# Substitutions in a minibinder against a CipC-like protein

The target is a CipC-like antibiotic response protein from Dikarya, with the sequence: MHHHNSEAAQAHDQVVNAPHKSHLSHELIAAAASYEAAKAYQNHVAKNGQPPSHEKAKELLAAFGGAFIDHMVETKGLDFIDKQKAKSEAKKHAEHAYENAPTEFREQYYAN

The starting design is a minibinder of 75 residues: SDRPRQLYSIFSGALRDTVSEPLPPSLKRERAYFIYHLFQSVLGSLGDSPEARRLAARFKALYEEVKREIARQAQ

Structure prediction before any mutation:
Amino acid sequence: MHHHNSEAAQAHDQVVNAPHKSHLSHELIAAAASYEAAKAYQNHVAKNGQPPSHEKAKELLAAFGGAFIDHMVETKGLDFIDKQKAKSEAKKHAEHAYENAPTEFREQYYAN
Amino acid sequence: SDRPRQLYSIFSGALRDTVSEPLPPSLKRERAYFIYHLFQSVLGSLGDSPEARRLAARFKALYEEVKREIARQAQ
Repeated sequence: MHHHNSEAAQAHDQVVNAPHKSHLSHELIAAAASYEAAKAYQNHVAKNGQPPSHEKAKELLAAFGGAFIDHMVETKGLDFIDKQKAKSEAKKHAEHAYENAPTEFREQYYAN
Repeated sequence: SDRPRQLYSIFSGALRDTVSEPLPPSLKRERAYFIYHLFQSVLGSLGDSPEARRLAARFKALYEEVKREIARQAQ
């Protein structure tokens, strides 16, 4: 058994568990938020089914990313981060990923 | 700056881990898809550079390999 992702685990820990504020940037926080939004979205879909429209799916992705950023800012004392810029970037990344979904994924979700 | 390499490490690890997760193949494909396009969007936001282009191409190749592996698991 082999855990091969020590660099990725360290980079993820740097964002999530960083002990010193100057090591974080809004780009890294937005990237982490966009990834967490995608995971939360998948969990939401697995539990509750597809949203009623593409627009609602994008709203959920934005809400999940924003909630992650709010949580990180509050718990890690990251008031120096431009929260609105981080949320805007996270939303943009998550929407880009959603909008580029292969047709079979989108049709599968909304055909039912 | 080290931003492109840091992001590559985070996202490539997440992409490879998707293959091993105890998930149905359809959810693995969807997660890999989101990770791929998230990385491309995030990397693109840092501006164009030879390093960013090399990492984007490298990540695309990894994504194609992960898709093939998930497809093999579904057989």

The site is largely helical. The binder's first helix lies against target E27, L28, A31 and Y35. Its second helix follows the same stretch to Q42 and also covers a target surface running from H93 to F105. All structures are predicted, and every effect described reflects a computed assessment of the interface rather than a measurement. Each round alters the working design, the best binder up to that point, and is compared with it.

## Round 1: R to E at position 3 and E to A at position 30

With R to E at position 3 and E to A at position 30, the modelled interface deteriorates. Beforehand, binder R3 in the first helix forms a salt bridge with target E27, and binder E30 in the second hydrogen-bonds to target Y109. The variant cannot be placed reliably on the target, and neither substitution can be blamed separately. Both are discarded.

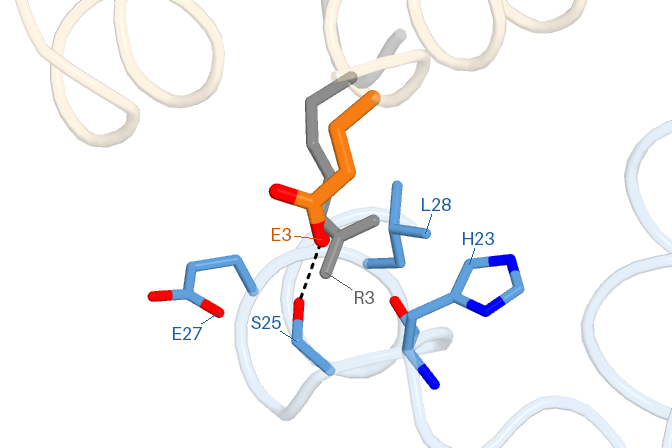
R to E at position 3 near target S25, E27 and L28, with the old side chain gray, the new one orange and target residues blue. Only one of the repeated predictions is pictured each time, with dashes for its possible hydrogen bonds; the text counts only contacts that most of the models share.

## Round 2: D to E at position 2 and Y to G at position 33

Combining D to E at position 2 with Y to G at position 33 makes the modelled interaction stronger. Position 2 has no stable contact in either form. Binder Y33 rests against target A97, N100, A101, P102 and F105 and hydrogen-bonds to the backbone there, whereas glycine only grazes A101 and P102.

Nearby, binder F34 exchanges target Y41 for L61, binder H37 gains target A101, and binder E30 loses its bond to target Y109. Removing the bulky ring may let the helix settle more favorably, although the two substitutions are not tested apart. Both enter the working design.

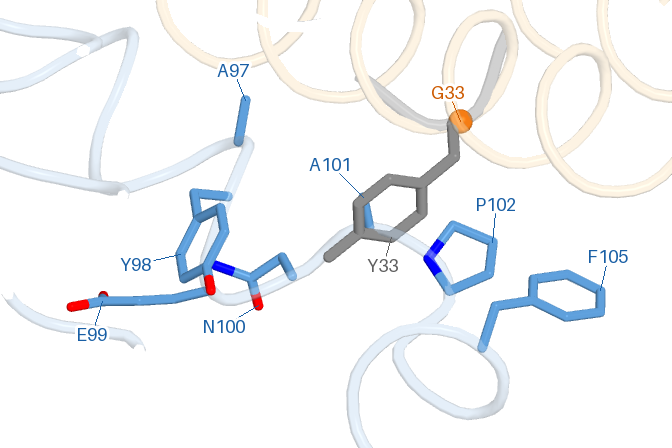
Y to G at position 33, with target A97, N100, A101, P102 and F105.

## Round 3: I to L at position 10

I to L at position 10 is predicted to be advantageous. Isoleucine at this first-helix position has no consistent partner, while leucine meets target H12. Leucine branches farther from the backbone and generally suits helices better, and either property could help here. It is carried forward.

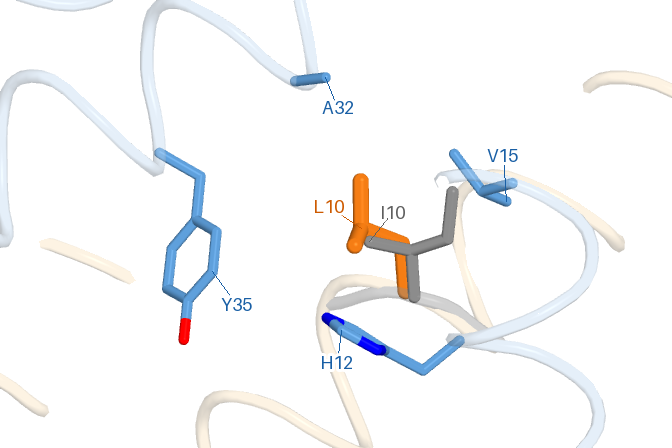
I to L at position 10, with the old binder laid onto the new pose beside target H12, V15, A32 and Y35.

## Round 4: R to F at position 29

The modelled interaction gets weaker with R to F at position 29. Both side chains lean from the second helix onto target F105, so the contacts do not explain the difference. A flexible, charged residue may suit this spot better than an aromatic ring. Arginine stays.

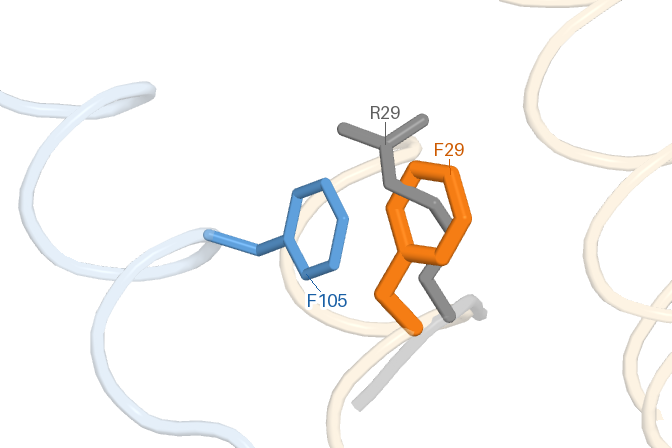
R to F at position 29, beside target F105.

## Round 5: F to N at position 11 and E to L at position 30

Together, F to N at position 11 and E to L at position 30 are predicted to be severely damaging. In the working design, binder F11 covers target A31 and Y35, while binder E30 only brushes target Q42, F105 and R106. The variant yields no dependable arrangement of the complex. A polar amide in place of the ring could undermine hydrophobic packing, but the leucine could also be responsible. Neither is kept.

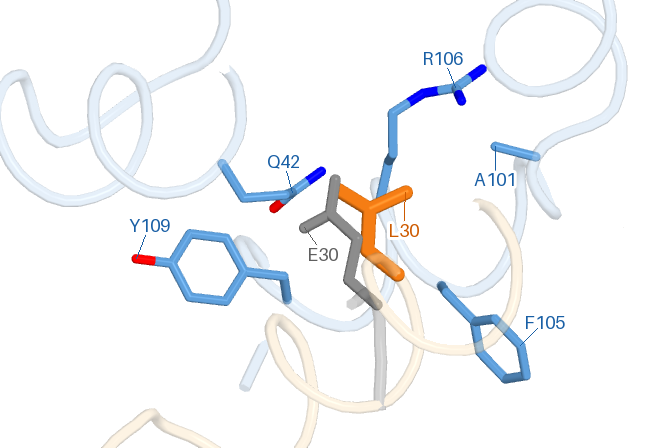
E to L at position 30, with target Q42, F105, R106 and Y109.

## Round 6: E to A at position 30

When E to A at position 30 is made alone, the modelled interface improves greatly. Alanine sits against target E104 and F105, replacing the glancing contacts of glutamate. A methyl group plausibly allows a closer approach and avoids placing a negative charge beside target E104.

Elsewhere, binder L10 gains target A31 and A32, and binder L27 makes a backbone hydrogen bond to target Q42. Binder R31, H37 and L38 lose contacts with target N43, A101 and A97, respectively. Alanine is retained. The contrast with round 1 could reflect either the accompanying substitution there or the changes adopted since.

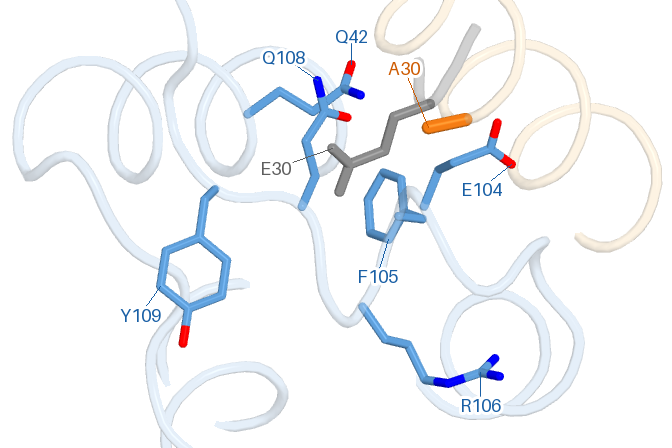
E to A at position 30, with target Q42, E104, F105 and R106.

## Round 7: E to A at position 21

E to A at position 21 leaves the modelled interface essentially unchanged. Neither residue engages the target from this binder loop, which probably explains why the charge matters little. The working design keeps glutamate.

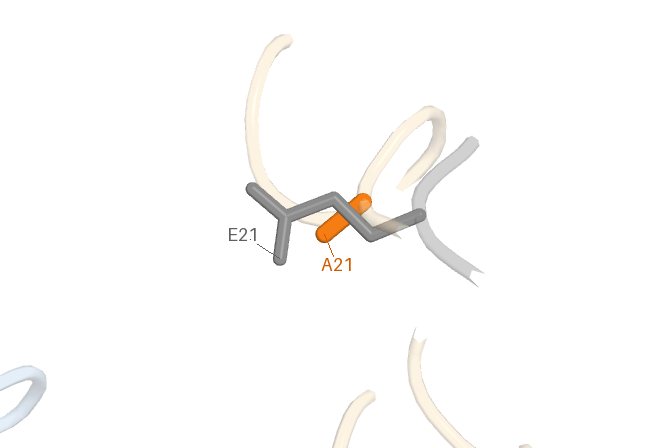
E to A at position 21, with no target residue close enough to be drawn.

## Round 8: L to F at position 10

L to F at position 10 is predicted to be tolerated, with no clear gain. Leucine contacts target A31 and A32, whereas phenylalanine reaches V15, A32 and Y35. This patch appears to accept either hydrophobic shape, and leucine remains.

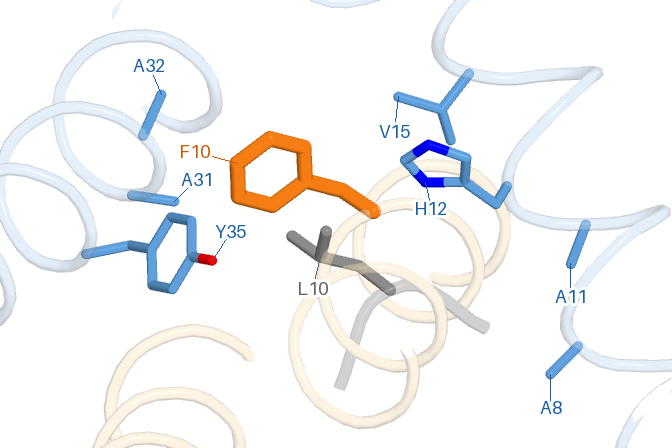
L to F at position 10, among target V15, A31, A32 and Y35.

## Round 9: S to A at position 26

After S to A at position 26, the modelled interaction is about as strong as before. Serine, in the second helix, skims target E104 and Q108, and alanine skims only E104. The hydroxyl seems to contribute little, and the substitution is not adopted.

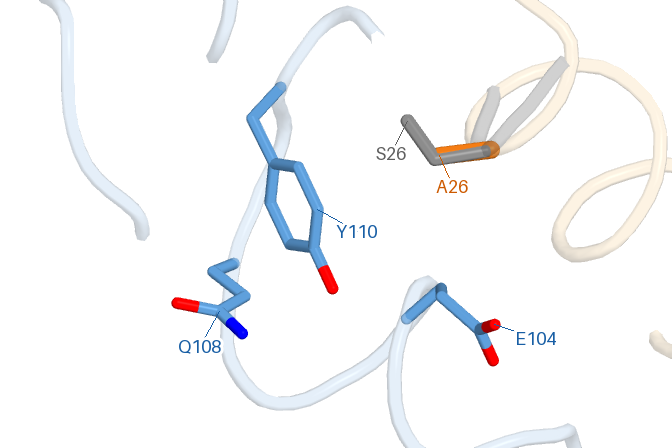
S to A at position 26, near target E104, Q108 and Y110.

## Round 10: R to Y at position 3

R to Y at position 3 weakens the modelled interaction. The salt bridge to target E27 gives way to packing against E27 and L28, with a hydrogen bond to the L28 backbone. A rigid ring may be awkward beside the target's carboxylate, despite these new contacts. Arginine is kept.

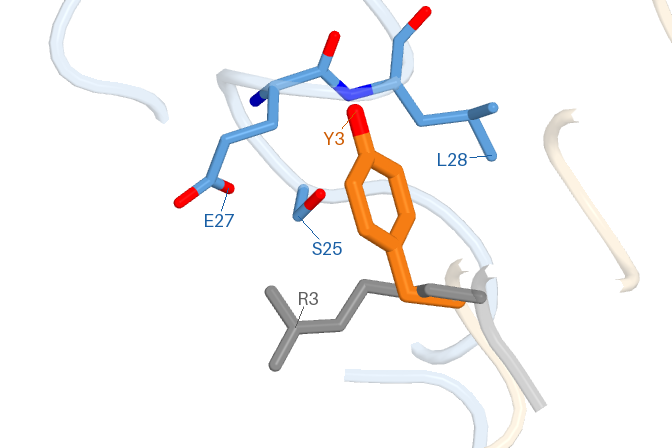
R to Y at position 3, with target S25, E27 and L28.

## Round 11: A to N at position 30

The modelled interface deteriorates sharply with A to N at position 30. Asparagine still lies against target E104 and F105, but binder L27 loses its backbone bond to target Q42 and binder F34 loses target A101, while binder L38 regains target A97. This partly reverses the shifts of round 6, suggesting that a larger, polar side chain displaces the helix. Alanine stays.

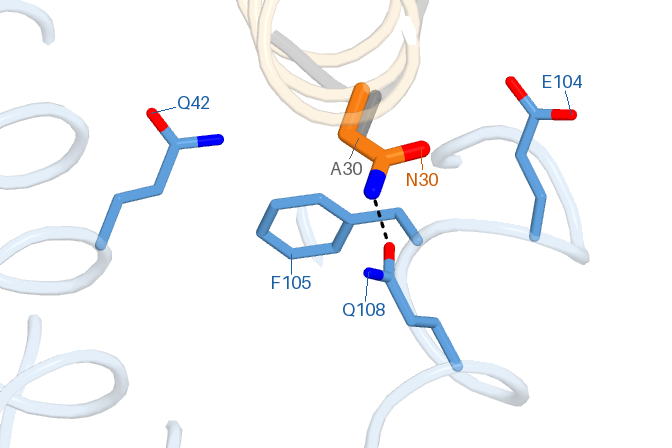
A to N at position 30, with target Q42, E104, F105 and Q108.

## Round 12: S to E at position 9

S to E at position 9 has no appreciable effect on the modelled interface. Serine makes marginal contact from the first helix with target E7 and A11, and glutamate has no lasting partner. The position appears peripheral and is left as serine.

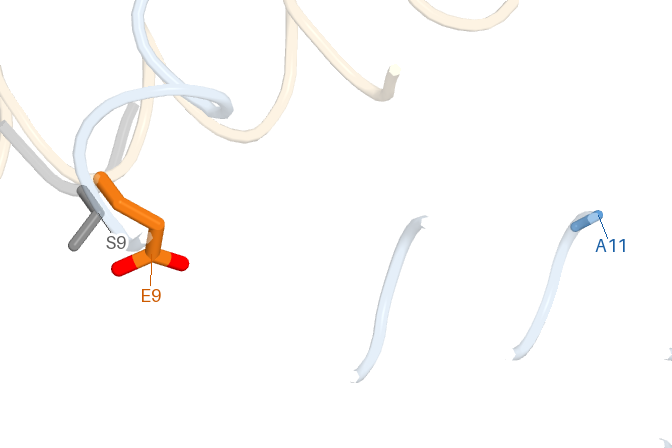
S to E at position 9, near target A11.

## Round 13: R to E at position 3 and S to A at position 12

The pairing of R to E at position 3 with S to A at position 12 is predicted to be tolerated, without benefit. The salt bridge disappears, and neither new residue holds a target contact, just as binder S12 held none. Binder S45 gains a hydrogen bond to target E27, which may compensate. This variant contains both substitutions from round 1, so their effect seems to depend on the surrounding sequence. The working design is unchanged.

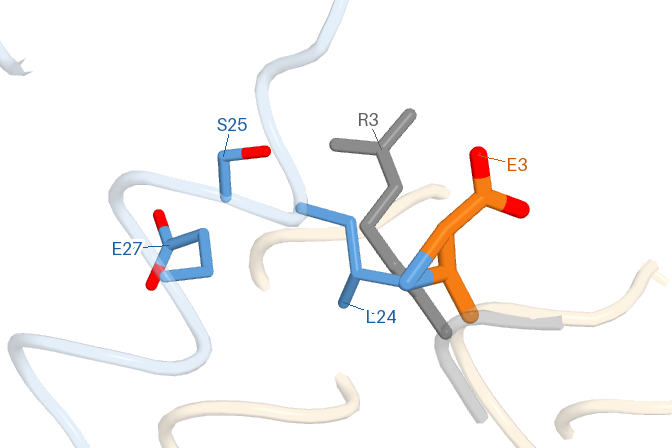
R to E at position 3, with target L24, S25 and E27.

## Round 14: L to Y at position 27

The modelled interaction holds steady with L to Y at position 27. Tyrosine preserves this second-helix residue's packing and backbone hydrogen bond with target Q42, and extends to A46 and Q108. The extra reach brings no evident advantage, so leucine is retained.

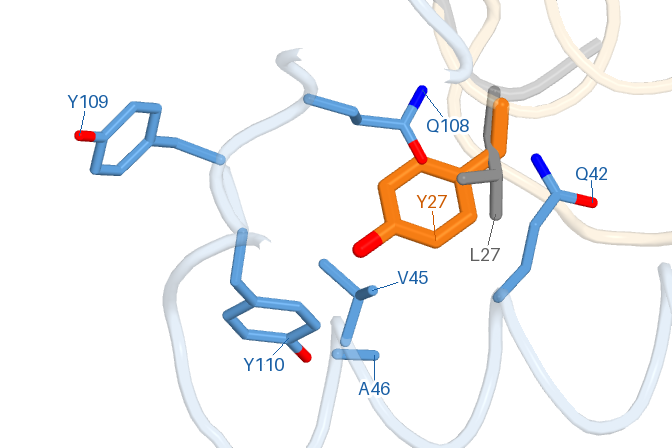
L to Y at position 27, with target Q42, A46 and Q108.

## Round 15: R to N at position 3

R to N at position 3 is predicted to be neutral. Asparagine makes only faint contact with target S25 and E27, implying that the salt bridge is dispensable in this design. The setback with tyrosine therefore more likely comes from the ring than from the lost charge. Arginine remains.

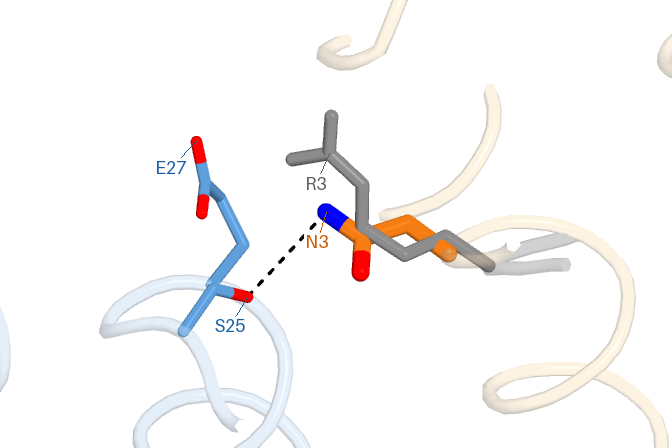
R to N at position 3, beside target S25 and E27.

## Round 16: L to F at position 27

With L to F at position 27, the modelled interface is much the same. Phenylalanine keeps the packing and backbone bond with target Q42 and adds A46 and Y110. All three residues tried here share the Q42 contacts, which may explain their similar outcomes. The substitution is not carried forward.

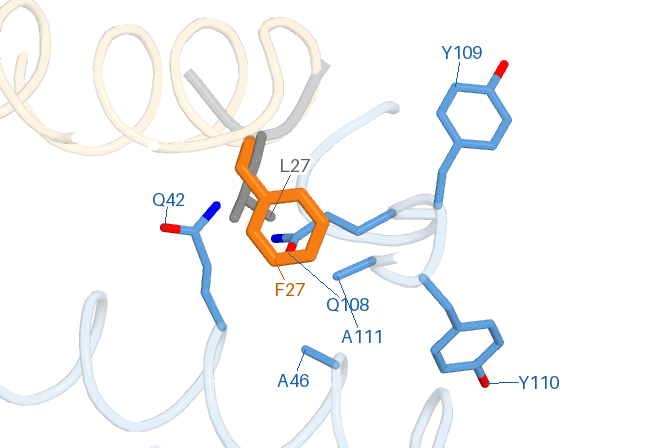
L to F at position 27, with target Q42, A46 and Y110.

## The resulting design

The best design is the one from round 6, whose interface is confidently predicted and greatly improved over the start. It carries D to E at position 2, I to L at position 10, E to A at position 30 and Y to G at position 33.

Its sequence is: SERPRQLYSLFSGALRDTVSEPLPPSLKRARAGFIYHLFQSVLGSLGDSPEARRLAARFKALYEEVKREIARQAQ

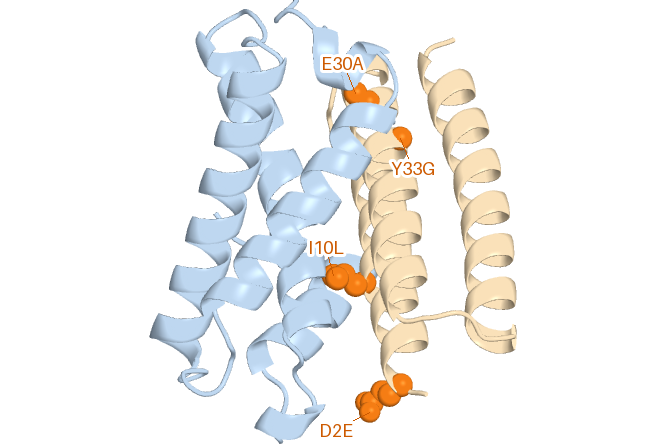
The whole final complex, with the target pale blue, the binder pale orange and side chains that differ from the start as orange spheres.

## What the target asks of a binder

The predictions favor a second helix with small residues facing the target stretch from A101 to F105. Alanine at binder position 30 has the clearest support, far outperforming glutamate and asparagine. Glycine at position 33 is also favored, though only tested in a pair. Beside it, binder F34 lies among target A38, L61, Y98 and F105. Binder I35, L38 and V42 extend the hydrophobic face, while R31, H37 and S41 hydrogen-bond to target Q42, N100 and H93, respectively. These positions are never varied, so their roles rest on modelled contacts alone.

On the first helix, the models favor hydrophobic cover for target A31, A32 and Y35. Leucine or phenylalanine serves at binder position 10, and F11 is prudent to keep, although its replacement is not tested alone. Binder position 27 accepts leucine or the aromatic residues tried, and positions 9, 21 and 26 appear permissive. The substitutions to avoid are tyrosine at position 3, phenylalanine at position 29 and, above all, a larger polar side chain at position 30.